Student: The target is a type II toxin-antitoxin system RelE/ParE family toxin from Roseateles: MAAPVYVVEGFRRWMRKQPLRELDLCRAVAEMTRGLVDADLGSGLVKKRIGRSGAGKRSGYRVLVARRNEGPWFFVEGYAKNQQGNVEGAELRAFQRYGLALMTMSSPELLAAVGQGKLKEVNCDEETEVSAGQANPARGAAVA

The starting design is a 65-residue minibinder: QEEEEEEEEEERAIEIALAILELYEELIRSLIRMRRNGGKRDEEELERMFERTEEEPEEAARAAQ

The two are predicted to dock like this:
């Protein structure tokens, strides 16, 4: 069963200003589930490159994601490559502690955070099923 | 009676957890604002704020309200 995916309010606000969609986050989660992260920043925080569907990751975005022990995924920050290099110092520690606070929340606490708009759950099940509705005929047309 | 105590404890835990989230959100916003302004002087002040939050997150969350 897939772990829940959340975005924090600040990430959601940033994301609205970008040509990114929730599908791009779901793709990133699938990749991270297979171990594909760009940097392990410690304390359950990772850096991951993402891009808009159809765009190369070179000119895409970076996100900070918190997760521990097969728990939910929390997208806590996003930025374009040219906006910021490495996150370090006080910012890194603050994101690590923010991520820790999120990762230790109980189910009732998560539910309350969603109800207050501090978190939003991303539905990756629907984005996953989109590919099933429009199968690639080219794959099925192979003559072998 | 035990059920009432457990419900009250859960509600307090929820309030504290949400307040801690808001505190870190505000801290992060302040850090980002200062980075965009290029203020290295403010790093020491933010480090002290961060340090206090780590030591007593519940108290810091209440004070922020």
């Amino acid at each position: 069963m897939a772990a829940p995916v959340y975005v924090v309010e600040g990430f959601r606000r940033w994301m609205r200003k970008q040509p990114l969609r929730e599908l791009d986050l779901c793709r990133a989660v699938a990749e991270m589930t297979r171990g594909l992260v760009d940097a392990d920043l410690g304390s359950g925080l990772v850096k991951k490159r993402i891009g808009r569907s159809g765009a190369g990751k070179r000119s895409g975005y970076r996100v900070l994601v918190a997760r521990r022990n097969e728990g939910p995924w929390f997208f806590v920050e996003g930025y374009a490559k040219n906006q910021q290099g490495n996150v370090e110092g006080a910012e890194l520690r603050a994101f690590q502690r923010y991520g820790l606070a999120l990762m230790t929340m109980s189910s009732p606490e998560l539910l309350a955070a969603v109800g207050q708009g501090k978190l939003k759950e991303v539905n990756c099940d629907e984005e996953t099923e989109v590919s099933a509705g429009q199968a690639n005929p080219a794959r099925g047309a192979a003559v072998a | 009676q035990e059920e009432e105590e457990e419900e009250e404890e859960e509600e307090r835990a929820i309030e504290i957890a949400l307040a801690i989230l808001e505190l870190y959100e505000e801290l992060i916003r302040s850090l980002i604002r200062m980075r965009r302004n290029g203020g290295k002087r403010d790093e020491e002040e933010l480090e002290r704020m961060f340090e206090r939050t780590e030591e007593e997150p519940e108290e810091a969350a209440r004070a922020a309200q």

Where do they meet?

Tutor: Mainly along the target's helices, from A90 to Q116. The binder's first helix covers a hydrophobic stretch including target A94, F95, Y98 and L102, while its second lies beside target R93 and R97. Nothing here is measured: structures and effects on binding are all computed.

Student: Binder L18 rests against target A113 and K118, while E58 has no steady contact. Would L18F with E58A make a stronger or weaker binder?

Tutor: Stronger, by prediction, so this mutant becomes the running best. F18 also reaches target M105, A112 and Q116, while A58 stays clear. The ring may fill that patch better, but neither edit is tested alone.

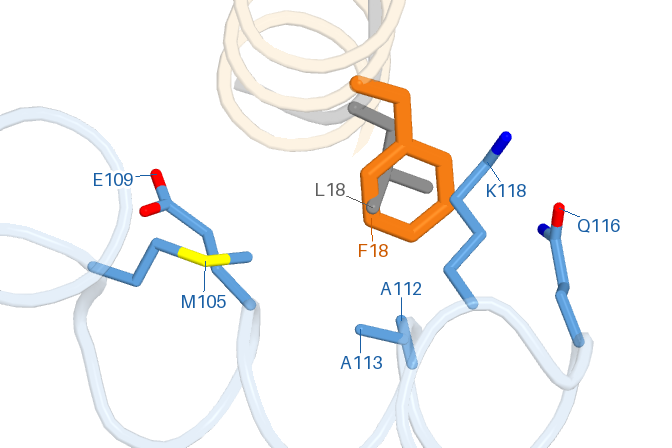
L18F near target M105, A112, A113, Q116 and K118, with the old side chain gray, the new orange and target residues blue. Here and below, any dashes link polar atoms that lie close in one sampled model; only those that persist from model to model count as bonds in the text.

Student: Y24 lies against target R97 and Y98, and R35 forms a salt bridge with target E91. Rank Y24D with R35S against the running best.

Tutor: The running best is predicted to bind far more strongly. The mutant has no reliable placement on the target. Losing an aromatic ring, a charge pair or both could be responsible.

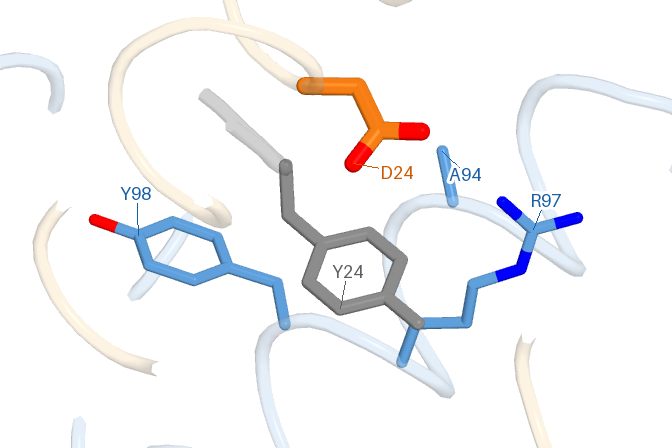
Y24D beside target A94, R97 and Y98.

Student: On the second helix, E47 grazes target A90 and R93, and F50 contacts target R93 and A94. True or false: E47L with F50W would favor binding.

Tutor: False; predicted binding is about unchanged, so neither edit stays. L47 settles against target A90, while W50 makes no lasting contact. Gain and loss may cancel.

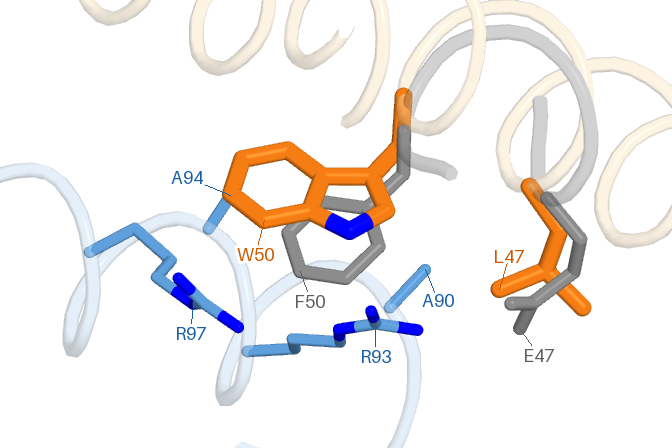
F50W and E47L near target A90, R93, A94 and R97.

Student: E10 touches target P108, I14 meets target E109 and A112, and I32 brushes target E77, E91 and F95. Stronger or weaker with E10A, I14E and I32V?

Tutor: Predicted weaker. A10 loses contact, V32 only skims target E91, and binder A17 and R35 lose packing too. E14 keeps only target E109, placing acid beside acid, a plausible but unisolated cost.

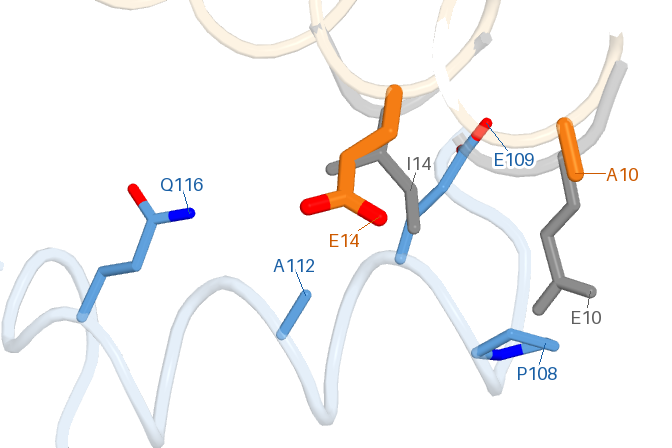
I14E and E10A near target P108, E109 and A112.

Student: Take Y24, against target R97 and Y98, and F50, against target R93 and A94. How does Y24W with F50R rank?

Tutor: It looks equivalent to the running best in the prediction, and is set aside. W24 keeps both partners and adds target A94, while R50 loses steady contact. Position 24 apparently accommodates a larger ring.

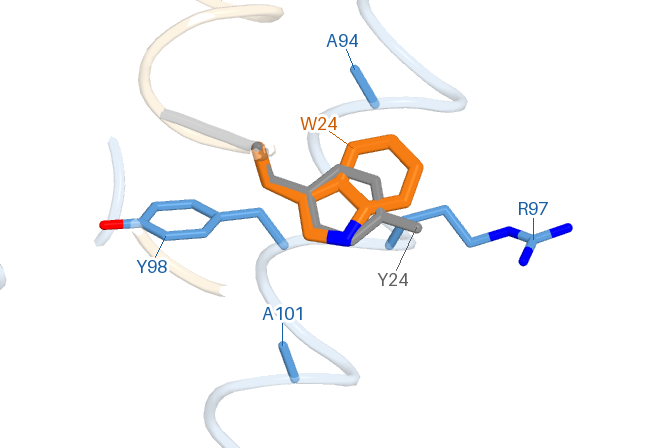
Y24W beside target A94, R97, Y98 and A101.

Student: E10 rests on target P108, and A60 has no steady partner. True or false: E10L with A60L would help binding.

Tutor: False; the model suggests little change, and neither is kept. L10 touches the same proline and L60 stays clear, so that contact seems not to need a charge.

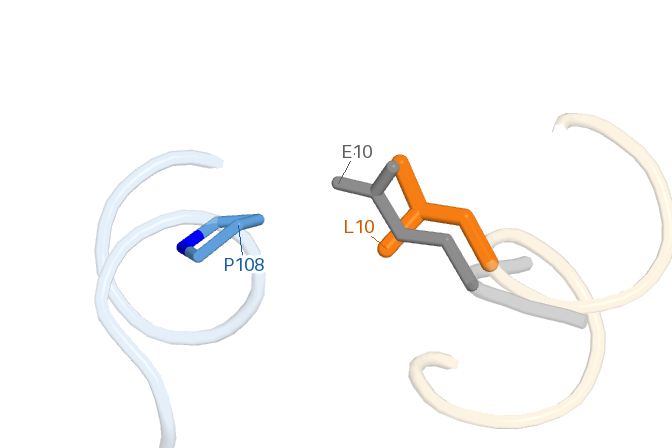
E10L beside target P108.

Student: What about E10W with L31N, replacing the residues against target P108 and against target A90 and E91? Stronger or weaker?

Tutor: Predicted far weaker, with no trustworthy binding position. Polar asparagine may be a poor substitute for leucine's hydrophobic packing, though tryptophan could share the blame.

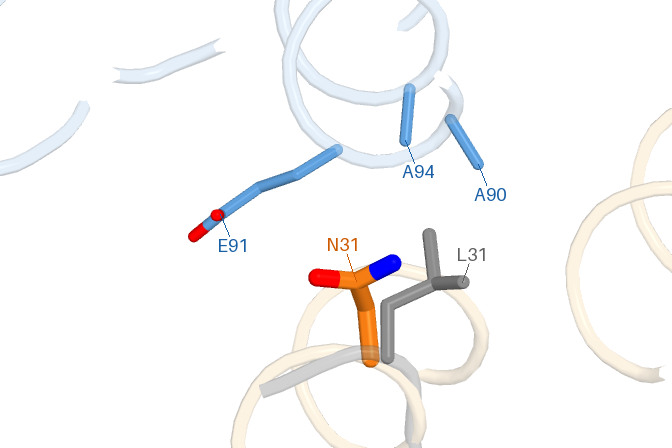
L31N near target A90, E91 and A94.

Student: F18 spans target M105, A112, A113, Q116 and K118, and E22 pairs with that lysine. Which binds more strongly, F18D with E22A or the running best?

Tutor: The running best, by a wide predicted margin. The mutant cannot be placed with confidence. Putting a charge on a largely nonpolar patch while removing a salt bridge probably explains it.

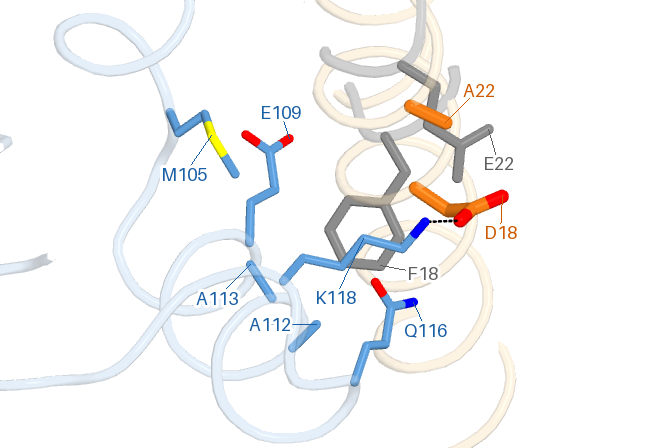
F18D and E22A near target M105, A112, A113 and K118.

Student: Binder E9, E43 and L46 have no steady target contacts. True or false: E9R, E43K and L46Q together would favor binding.

Tutor: True, as predicted, and this becomes the running best. K43 forms a salt bridge with target E88, Q46 hydrogen-bonds to target E91, and R9 has no steady partner. Complementing those acids likely helps, though the credit cannot be divided.

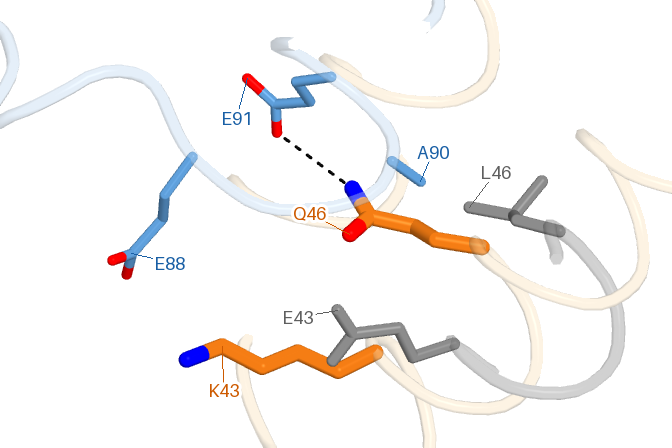
L46Q and E43K near target E88, A90 and E91.

Student: I20 grazes target A101, L27 sits on target A94, and E54 forms a salt bridge with target R97. Would I20L, L27F and E54S strengthen or weaken binding?

Tutor: The prediction is weaker binding. L20 packs against target A101 and F27 keeps A94, but S54 loses the arginine, and binder F18 slips off target M105. The missing salt bridge is a reasonable suspect.

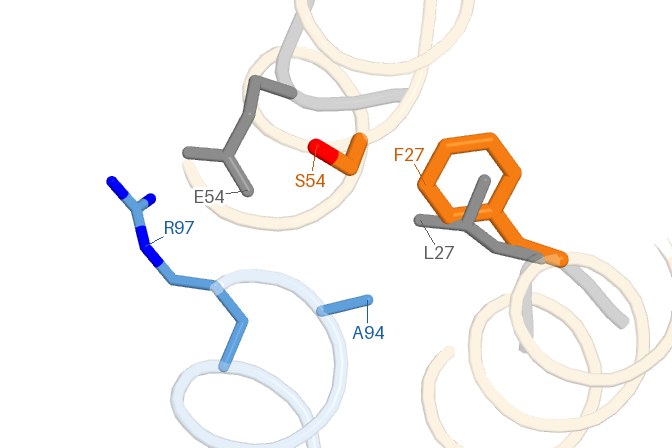
L27F and E54S near target A94 and R97.

Student: R35 contacts target Q84 and pairs with E91, while F50 meets target R93, A94 and R97. Rank R35Q with F50Y.

Tutor: The running best is expected to bind more strongly. Y50 keeps the same partners, but Q35 hardly reaches target E91, and binder Q46 loses its hydrogen bond there. That points toward the lost positive charge.

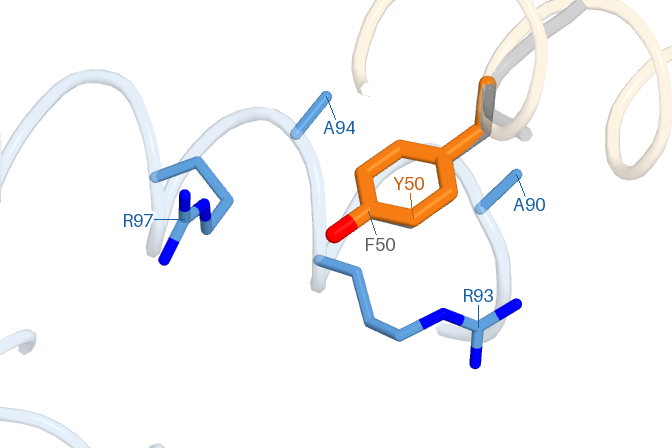
F50Y beside target R93, A94 and R97.

Student: Q1 and R36 have no steady partners, while F18 covers the patch around target A113. True or false: Q1M, F18L and R36K would favor binding.

Tutor: False; predicted binding is comparable, so F18 stays. L18 keeps only target A113, and M1 and K36 stay clear. Binder I14 gains target P108 and binder E25 pairs with target K118, perhaps compensating. The ring therefore seems dispensable here.

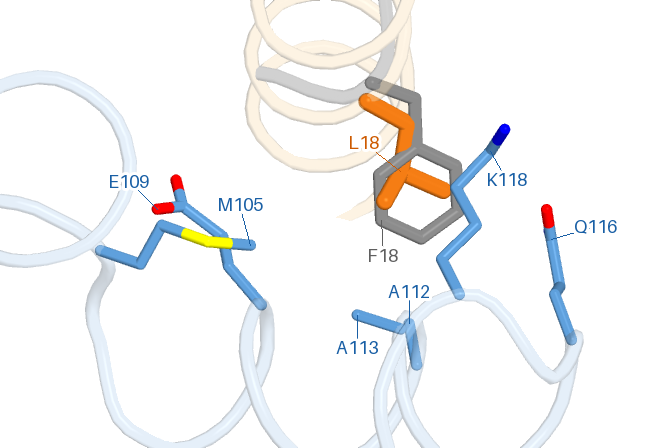
F18L near target M105, A112, A113 and K118.

Student: I20 just brushes target A101, and R41, in the binder's loop, has no steady contact. Stronger or weaker with I20V and R41N?

Tutor: Predicted stronger, and both edits join the running best. V20 still only brushes that alanine and N41 has no steady partner, so the contacts do not explain the gain.

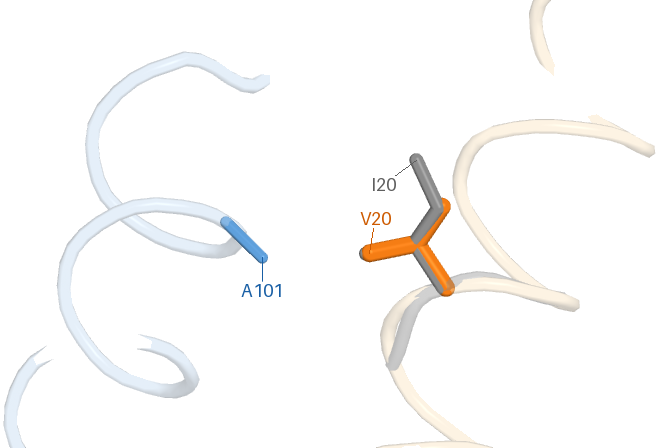
I20V beside target A101.

Student: E10 touches target P108, Y24 lies against target R97 and Y98, and E47 now pairs with target R93. Rank E10W, Y24H and E47A together.

Tutor: The running best comes out stronger in the prediction. W10 and H24 keep their partners, but A47 loses the salt bridge and binder F18 leaves target M105. The lost charge or histidine's smaller ring may matter. Since this mutant still docks with W10, L31N looks the likelier cause of the earlier collapse.

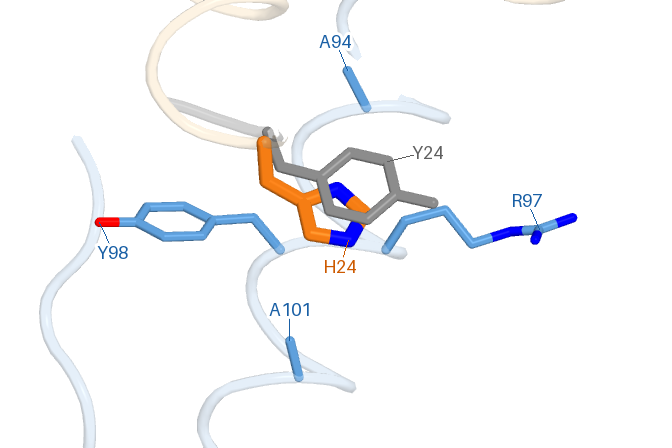
Y24H beside target R97 and Y98.

Student: E10 meets target P108, A13 grazes target E109, and R36 has no steady partner. True or false: E10L, A13Q and R36K would improve binding.

Tutor: False; binding is predicted to stay similar, and none is kept. Their contacts are unchanged, suggesting these peripheral positions have some freedom.

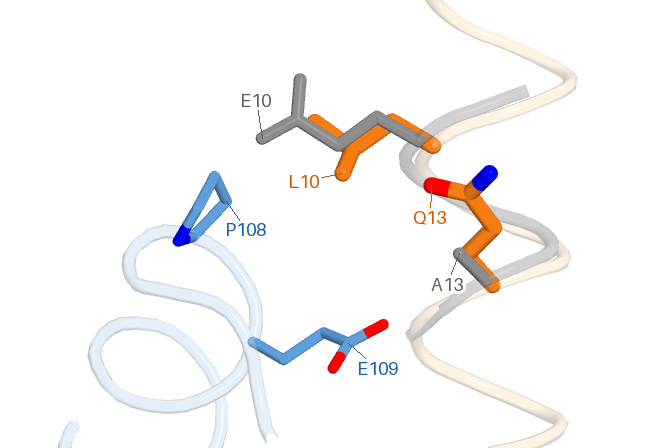
E10L and A13Q near target P108 and E109.

Student: E22 pairs with target K118, and I32 lightly touches target E77, E91 and F95. Stronger or weaker with E22W and I32H?

Tutor: Weaker, the model predicts. Neither new residue holds a contact. Binder L31 also loses target A90, R35 its packing on target E91, and Q46 its hydrogen bond. Beyond the lost salt bridge, histidine may unsettle its neighbors.

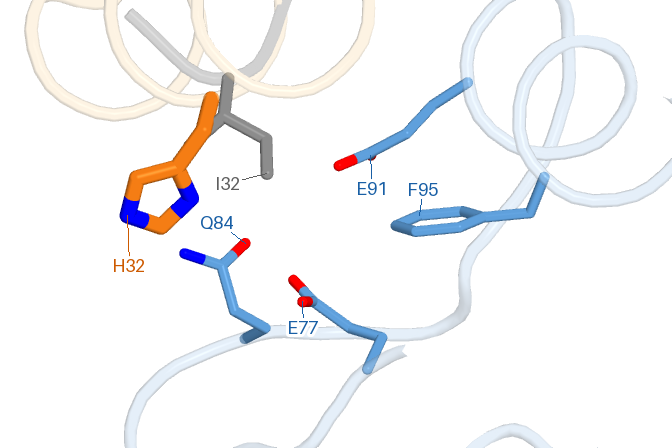
I32H near target E77, E91 and F95.

Student: L31 sits against target A90 and E91, with I32 brushing target E77, E91 and F95. Rank L31F with I32Y.

Tutor: The running best is predicted to bind more strongly. F31 keeps its partners and binder E47 gains target A90, but Y32 has no steady contact. R35's packing and Q46's hydrogen bond at target E91 vanish again, hinting that rings fit poorly at 32.

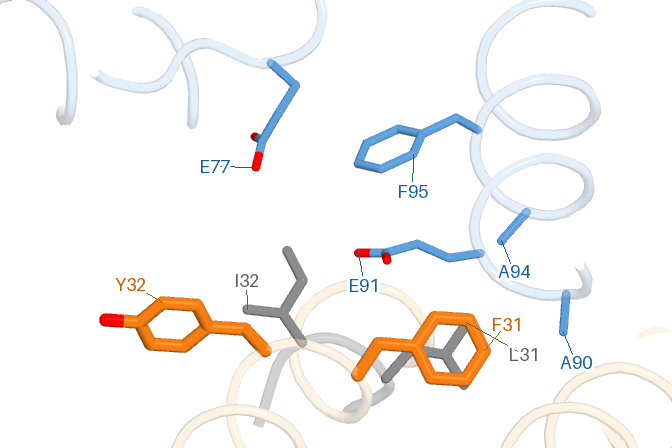
L31F and I32Y near target A90, E91 and F95.

Student: Which design is best overall?

Tutor: The one carrying E9R, L18F, I20V, R41N, E43K, L46Q and E58A. It has a confidently modelled interface and is predicted to bind far better than the start: QEEEEEEEREERAIEIAFAVLELYEELIRSLIRMRRNGGKNDKEEQERMFERTEEEPAEAARAAQ

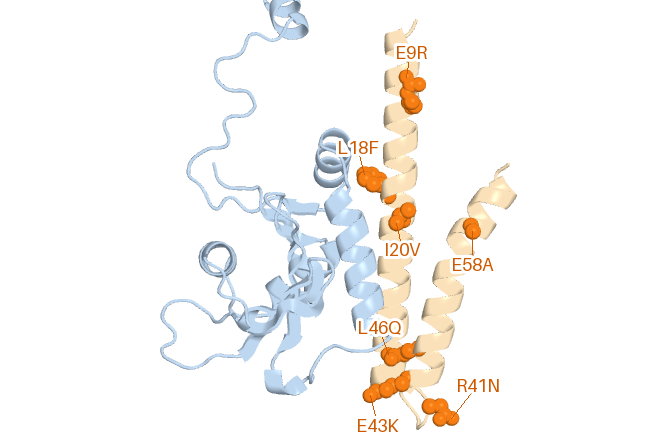
The final complex, with the target pale blue, the binder pale orange and side chains changed from the start as orange spheres.

Student: What does this target want from a binder?

Tutor: The predictions favor a hydrophobic face along the binder's first helix: isoleucine at 14, phenylalanine or leucine at 18, tyrosine or tryptophan at 24, and leucine at 31. L21 and I28 pack centrally around target Y98, though neither is varied.

Around that face, they favor complementary charges: binder E22 for target K118, E47 for R93, E54 for R97, K43 for E88, and R35, supported by Q46's hydrogen bond, for E91.

They disfavor acids at 14, 18 or 24, asparagine at 31, replacing I32, and giving up several of those salt bridges, notably R35's. Every mutant combines edits, so these preferences for individual positions remain inferences.